Engineer: The target is a DUF4412 domain-containing protein from Flavobacterium: MKSNLTFFMLLAALYTSAQDKTLSTASQFINRSSYVQINMDENEKATFKSGLGETVSFYPSEIIDLKLNTTMLGLQVESTYITETQGMTTTTAKETAWVGVEEIDDLVIWFEKYVIPNLDVAAGKKKTVKYIFNCEELTLKFEVYDSRQVFSVILNNSFFPDKYFWTEAKVKDIPKVVSALRYLQGKRKL

The starting antibody Fv is: VH: EVKLEESGGGLVQAGGSMKLSCVASGFTLSDYEINWVRQSPEKGLEWVAEIGYYGDEIATHYAESVKGRFSISRDDSRSTVYLQMNNLRAEDTGIYYCTRREEEEFPSPYYWGQGTSVTVSS VL: DIVLTQSPASLAVSPGQRATISCRPSESDIEVLSRFFNWFQQKPGQPPKLLIYAASNRASGVPARFTGSGSGTDFSLNIHPMEEDDIAMYFCQQSLMLPYTFGGGTKLEIK

The two are predicted to dock like this:
Amino acid sequence: MKSNLTFFMLLAALYTSAQDKTLSTASQFINRSSYVQINMDENEKATFKSGLGETVSFYPSEIIDLKLNTTMLGLQVESTYITETQGMTTTTAKETAWVGVEEIDDLVIWFEKYVIPNLDVAAGKKKTVKYIFNCEELTLKFEVYDSRQVFSVILNNSFFPDKYFWTEAKVKDIPKVVSALRYLQGKRKL
Amino acid sequence: EVKLEESGGGLVQAGGSMKLSCVASGFTLSDYEINWVRQSPEKGLEWVAEIGYYGDEIATHYAESVKGRFSISRDDSRSTVYLQMNNLRAEDTGIYYCTRREEEEFPSPYYWGQGTSVTVSS
Amino acid sequence: DIVLTQSPASLAVSPGQRATISCRPSESDIEVLSRFFNWFQQKPGQPPKLLIYAASNRASGVPARFTGSGSGTDFSLNIHPMEEDDIAMYFCQQSLMLPYTFGGGTKLEIK
Repeated sequence: MKSNLTFFMLLAALYTSAQDKTLSTASQFINRSSYVQINMDENEKATFKSGLGETVSFYPSEIIDLKLNTTMLGLQVESTYITETQGMTTTTAKETAWVGVEEIDDLVIWFEKYVIPNLDVAAGKKKTVKYIFNCEELTLKFEVYDSRQVFSVILNNSFFPDKYFWTEAKVKDIPKVVSALRYLQGKRKL
Repeated sequence: EVKLEESGGGLVQAGGSMKLSCVASGFTLSDYEINWVRQSPEKGLEWVAEIGYYGDEIATHYAESVKGRFSISRDDSRSTVYLQMNNLRAEDTGIYYCTRREEEEFPSPYYWGQGTSVTVSS
Repeated sequence: DIVLTQSPASLAVSPGQRATISCRPSESDIEVLSRFFNWFQQKPGQPPKLLIYAASNRASGVPARFTGSGSGTDFSLNIHPMEEDDIAMYFCQQSLMLPYTFGGGTKLEIK
């Protein structure tokens, strides 16, 4: 069906990453390694699922250069989108981006200082504000429109530029992303 | 099944007061934002007020045209939302609907009650 | 306030043909507005009924002949093929920013 397109986009992303100067250290490590092993931590991941069945998952991950036996940590972010609907049949695409260890300290601060305090905004307040965090490979937005809170995860080099994961109902699960980031911070210090 | 049933409308003199009720069933009232929307031939559909939760706190909001005159409240034990309307004016005349706002997580219907008629005589 | 300018105010369409209703928000630079943009159908003596949510998603039980589209500056509701059961008032609505607002309505009739 569309598996060849998804596979081609993954190969194209790897190829263009060798030519792209704005990559996380995790992606740079993958690109300069001859062959790699990626250990994605299913126990420490954070996953969001929308009512339409779209998902984004944040995997604390360990990347091993198997030739040199060296290791790089990162957070793998994997989004699954619905790209086409014909009647009751849907077509999905899966895209991946990496948050590097150089980005996680500021990202934890952004979540803990600016996002999480807004999850329980006091009654009667009218507030319109955007909080944006720019990673090398993705953009996170937390937006408050009076009584609504919207969390968005945008992959910067997506083949589907109008498609990104967002949620209103699951913003209460944002602390799970912080837990995944804190787990990576702990592993980095070992 | 989600249902919203309004009551308490009728005829009232300008300057008078009236209290509308919205009885909710089929869902836990405290999990959702509830709105009042009114409809008249002159102004069409007009949002009036909202009540919901942020954490443990009650949040209320009002249209500028009713602020200071209307008060929205709820009794979760009776699954009922109220709209207290004071100092009523002719332009408050209309059909008042109780609604539950939609949410994106699962395609949540935007539910409307049948409405209750309010007529403010000059 | 986000003002929704709905057009036309009235539309007469022959059965089997296409009816198109447009709605233009006064603020077009709000990226997420489409996620909270809805269409309602209202028949005489009844409350409004949700047809389309998040700009393009049909509510449960809504026939495939109803389609919503648009993002940013213009939103539209298309009905094709037009049927007699579709005679009603139609309203667009945004539920993102207070005050929540509705379009002025479109009366759809059989020609």

Where does it sit?

Analyst: On strands and loops around target Y145 to V150 and Y164 to K170. Numbering is sequential along each chain, and binder residues are marked VH or VL. Every structure and outcome here is computed, not measured.

Engineer: Would a mutant with VH E33R, E57V and I58M outcompete the starting design, our baseline?

Analyst: No, it plausibly loses in the predictions. VH E33 has no steady contact, while VH E57 and I58 only graze target A123. The mutant has no reliable pose, so the cause is unclear.

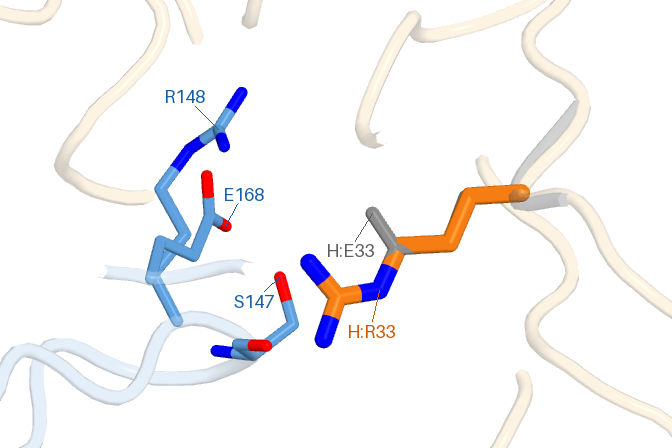
VH E33R overlaid on the baseline pose near target S147, R148 and E168, with the old side chain gray, the new orange and the target blue. Here and below, any dashes link polar atoms that lie close in one sampled model; the text goes by what most predictions agree on, which may be fewer bonds.

Engineer: How do VH E105S and VL F36W affect binding?

Analyst: The mutant is predicted to underperform. VH E105 forms a salt bridge with target K170, and VL F36 nestles against target R148, V150, W166 and E168. Serine drops the charge and tryptophan may crowd that patch, but no dependable pose emerges.

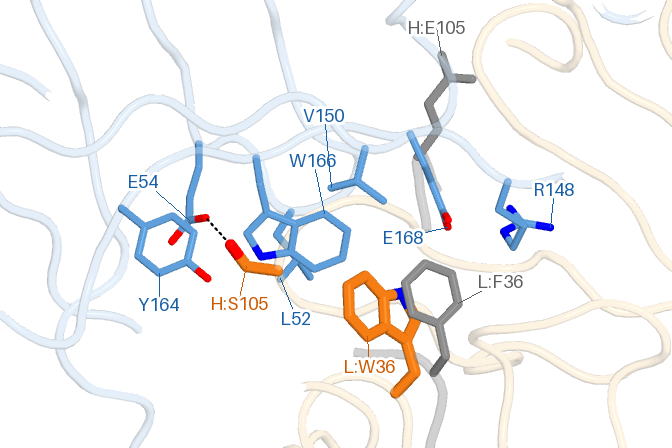
VL F36W and VH E105S with target L52, R148, V150, W166 and E168.

Engineer: VH R101K with VL L96Y: better, worse or equivalent?

Analyst: A worse binder, as modelled. VH R101 pairs with target E168, and VL L96 rests on target Y145. Lysine keeps the charge with different geometry, while tyrosine adds bulk. The placement is too uncertain to blame either.

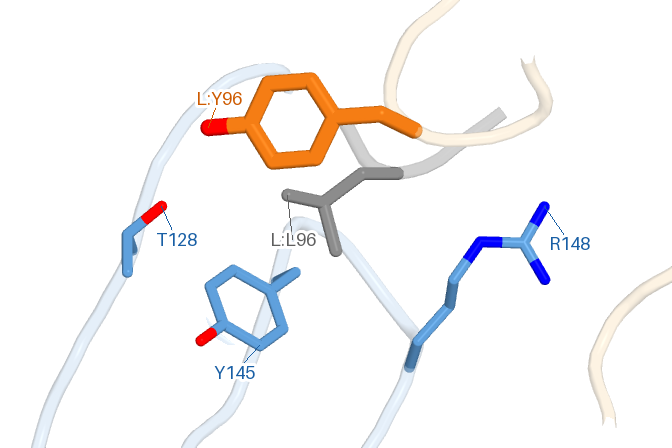
VL L96Y with target T128, Y145 and R148.

Engineer: Would VL V32A with N57R beat the baseline?

Analyst: Yes, it is predicted to, and both mutations carry forward. In CDR-L1, the smaller alanine still touches target Y145. In CDR-L2, arginine lies against target L52, which asparagine only brushed. VL R35 also gains a hydrogen bond to target Y164. Either mutation could be responsible.

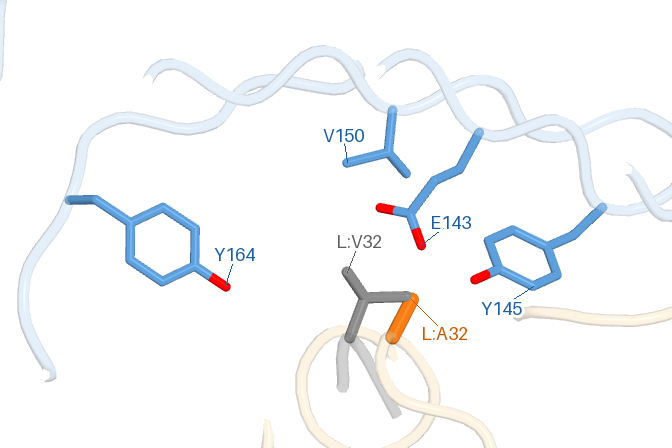
VL V32A with target E143, Y145, V150 and Y164.

Engineer: Evaluate VH Y54K with VL R57N and M97Q.

Analyst: It probably binds less well, by the predictions. VH Y54 lies along target D120 to A122 and hydrogen-bonds to target Q149 and the N118 backbone. VL R57 covers target L52, and VL M97 meets target Y145. No pose is trustworthy, but all the replacements plausibly offer poorer packing.

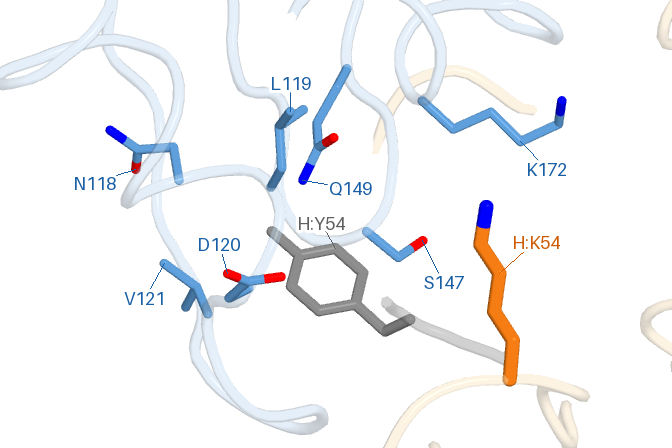
VH Y54K overlaid on the baseline pose near target N118, D120, V121 and Q149.

Engineer: Where does VL R35M, F36L and L96S fall?

Analyst: Predicted binding is far worse. VL R35 hydrogen-bonds to target S152 and Y164, VL F36 contacts target V150 and E168, and VL L96 touches target Y145. Losing polar bonds, an aromatic ring and hydrophobic surface together may be too much, though the mutant's position is unresolved.

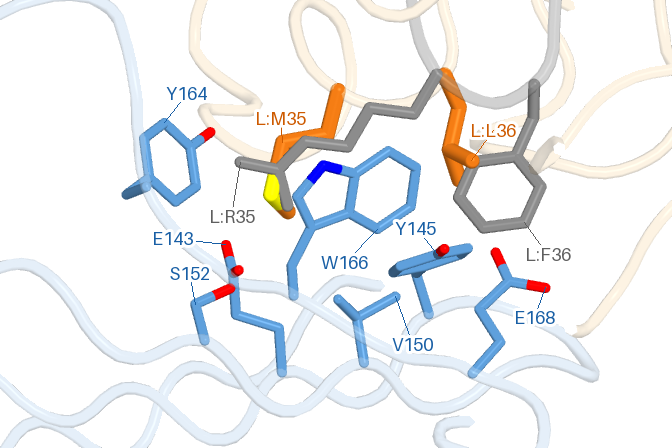
VL R35M and F36L with target V150, S152, Y164, W166 and E168.

Engineer: Would VH Y54I with VL L96Y come out ahead?

Analyst: No, it is expected to lose by a wide margin. Isoleucine cannot make the hydrogen bonds of VH Y54, and tyrosine may fit poorly where VL L96 meets target Y145. Without a credible pose, both remain inferences.

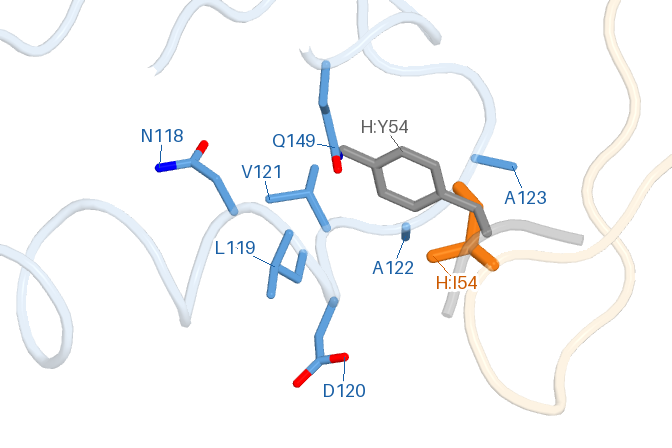
VH Y54I overlaid on the baseline pose near target N118 to A123 and Q149.

Engineer: What do VH G52R and VL L98Y do?

Analyst: The mutant is predicted to outperform the baseline, and replaces it. VH G52 had no stable contact, whereas arginine hydrogen-bonds to the target S147 backbone, despite the nearby positive charge of target R148. VL Y98 keeps leucine's backbone bond and packing with target D146 and extends over target S147. VL L96 adds a backbone bond to that serine, so the gain may come from gripping this loop more fully.

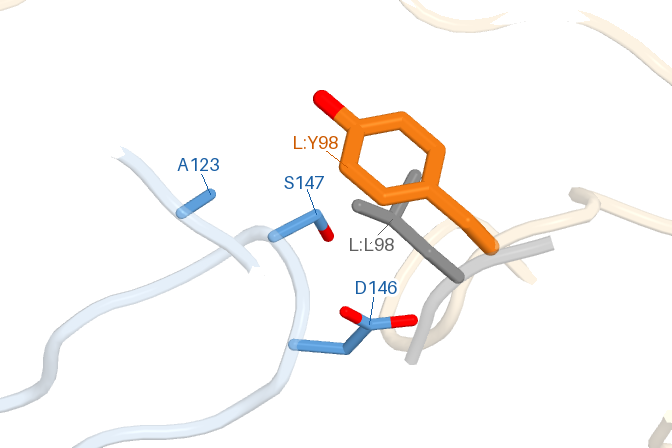
VL L98Y with target A123, D146 and S147.

Engineer: VL R35Y with L96Y: better, worse or equivalent?

Analyst: Far worse, as computed, with no convincing pose. Tyrosine cannot reproduce the salt bridge VL R35 now makes with target E143. VL L96 fits against target Y145 and R148, and every mutant with tyrosine there has lost, suggesting limited room, although it never changes alone.

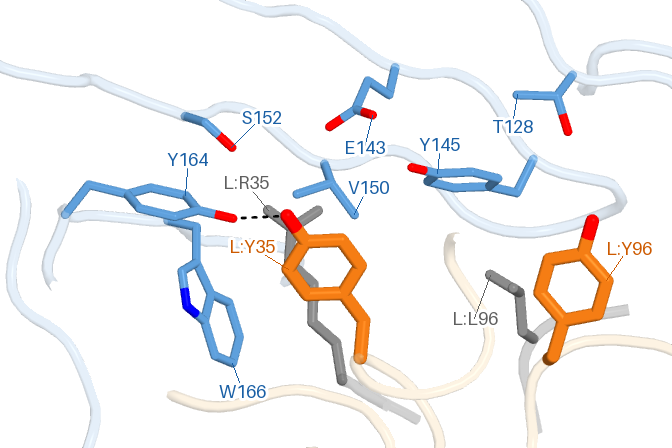
VL R35Y and L96Y with target E143, Y145, Y164 and W166.

Engineer: Would VL E31D, R35N and S95G outcompete the baseline?

Analyst: Plausibly yes, the predictions say, and this becomes the baseline. The shorter VL D31 keeps the salt bridges to target K130 and K141, and VL G95 keeps the backbone bond to target R148. VL N35 stays on target W166 but gives up arginine's bonds to target E143 and Y164, so those look dispensable here. VL I30 gains packing on target Y145, and VL A32 a backbone bond to it. Smaller side chains may let CDR-L1 settle closer.

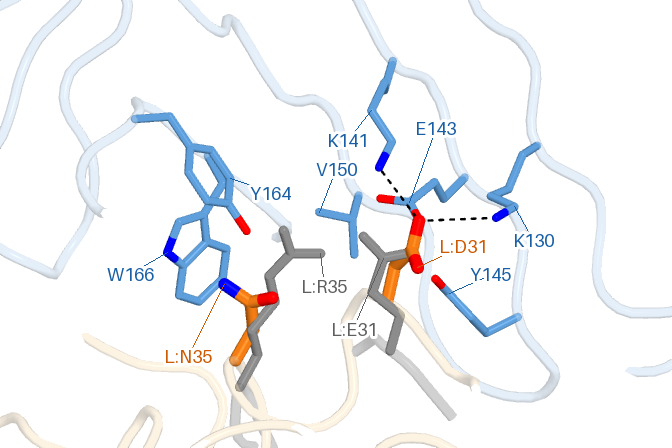
VL E31D and R35N with target K130, K141, E143, Y164 and W166.

Engineer: Evaluate VH R101P and E102W with VL I30L.

Analyst: Its predicted binding roughly matches the baseline, which stays. Proline loses the VH R101 salt bridge to target E168, but also its possible repulsion from target R148. Neither residue at VH 102 engages the target steadily, and VL L30 meets target Y145 as isoleucine does.

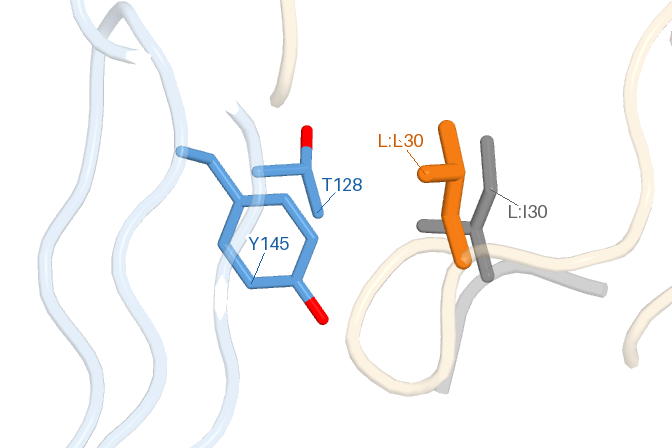
VL I30L with target T128 and Y145.

Engineer: How would you rate VH E102W with P109D?

Analyst: Equivalent in the predictions, so neither is kept. These CDR-H3 positions start without lasting contacts. Tryptophan only skims target W166 and aspartate finds no partner, which may explain the small effect.

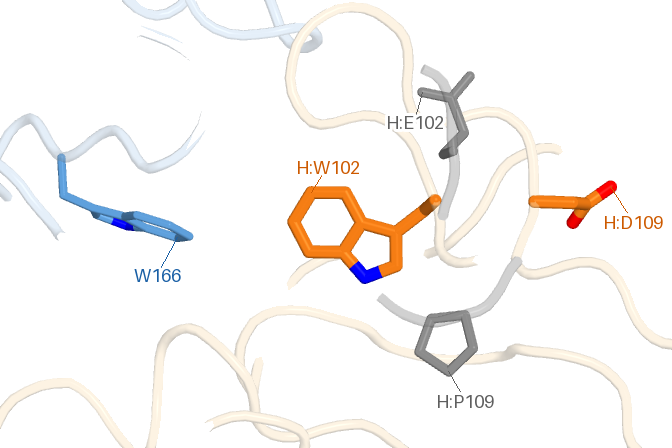
VH E102W and P109D with target W166.

Engineer: Would VH E105Q with VL A32L and M97K win?

Analyst: No, it is predicted to lose heavily. VH 105 shifts from target G51 to S50. VL L32 meets target E143 and V150, abandoning alanine's packing and backbone bond with target Y145. VL K97 keeps target Y145 but loses D146. The VL L96 bond to target S147 and the VH E33 salt bridge to target R148 also vanish. Leucine's bulk may dislodge the light-chain loops, though it isn't isolated.

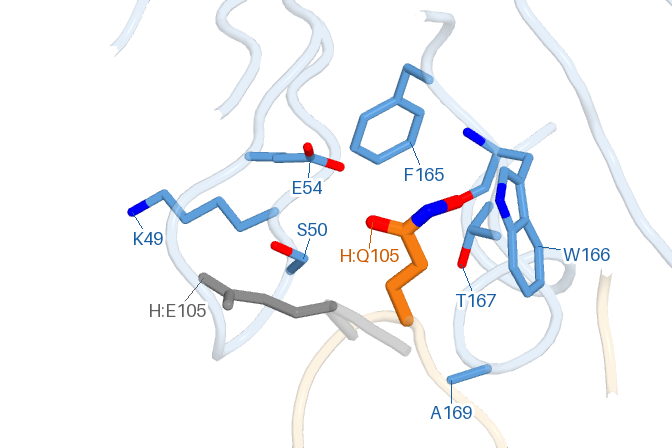
VH E105Q near target S50, E54 and W166, with the old binder overlaid on the new pose.

Engineer: What is the effect of VH E57N and P107S with VL D29L?

Analyst: It is expected to underperform badly. VH 57 and VL 29 lack steady contacts before and after. Serine at VH 107 hydrogen-bonds to target E168, which proline only grazed, but salt bridges disappear between VH R101 and target E168, and between VL D31 and target K141. Changed loop shapes could be the reason.

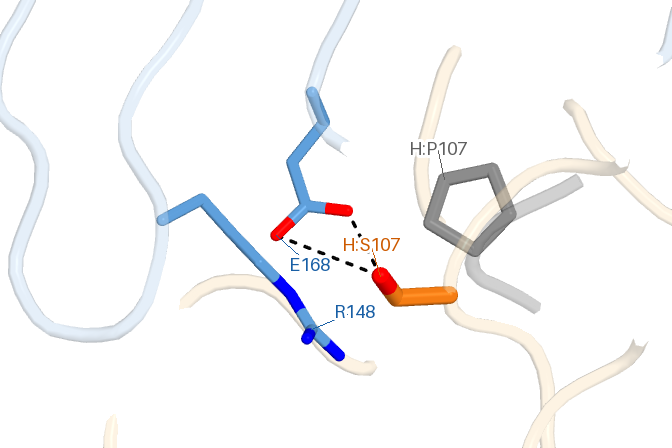
VH P107S with target R148 and E168.

Engineer: Which design is best overall?

Analyst: The one carrying VH G52R and VL E31D, V32A, R35N, N57R, S95G and L98Y. It is predicted to bind far better than the start, with moderate confidence in its interface: VH: EVKLEESGGGLVQAGGSMKLSCVASGFTLSDYEINWVRQSPEKGLEWVAEIRYYGDEIATHYAESVKGRFSISRDDSRSTVYLQMNNLRAEDTGIYYCTRREEEEFPSPYYWGQGTSVTVSS VL: DIVLTQSPASLAVSPGQRATISCRPSESDIDALSNFFNWFQQKPGQPPKLLIYAASRRASGVPARFTGSGSGTDFSLNIHPMEEDDIAMYFCQQGLMYPYTFGGGTKLEIK

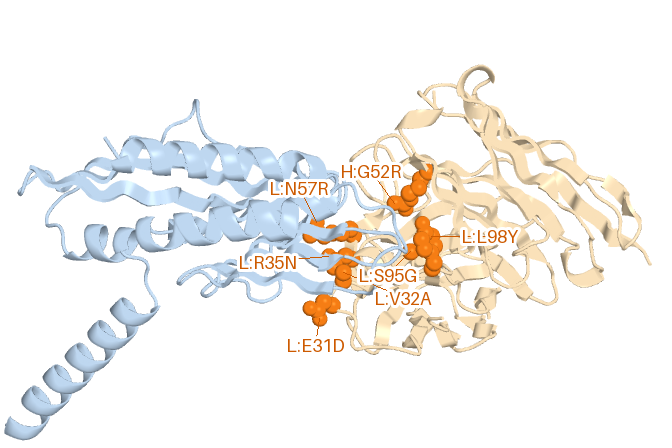
The final complex, target pale blue and binder pale orange, with side chains that differ from the start as orange spheres.

Engineer: What does this target want from a binder?

Analyst: The predictions favor a close grip on target Y145 to R148: hydrophobic VL I30, L96 and M97, small VL A32 and G95, aromatic VL Y98, and VH R52 reaching the backbone. Nearby, VL F36 and N35 cover target W166, VH Y54 meets target A122 and A123, and VL R57 lies on target L52 while pairing with E54. Acidic VL D31 suits target K130 and K141, as VH E33 suits target R148.

They disfavor mutants that put leucine at VL 32, methionine or tyrosine at VL 35, or replace VL F36, VL L96, VH Y54 or VH P107. Since mutations always come in groups, each single-position preference remains an inference.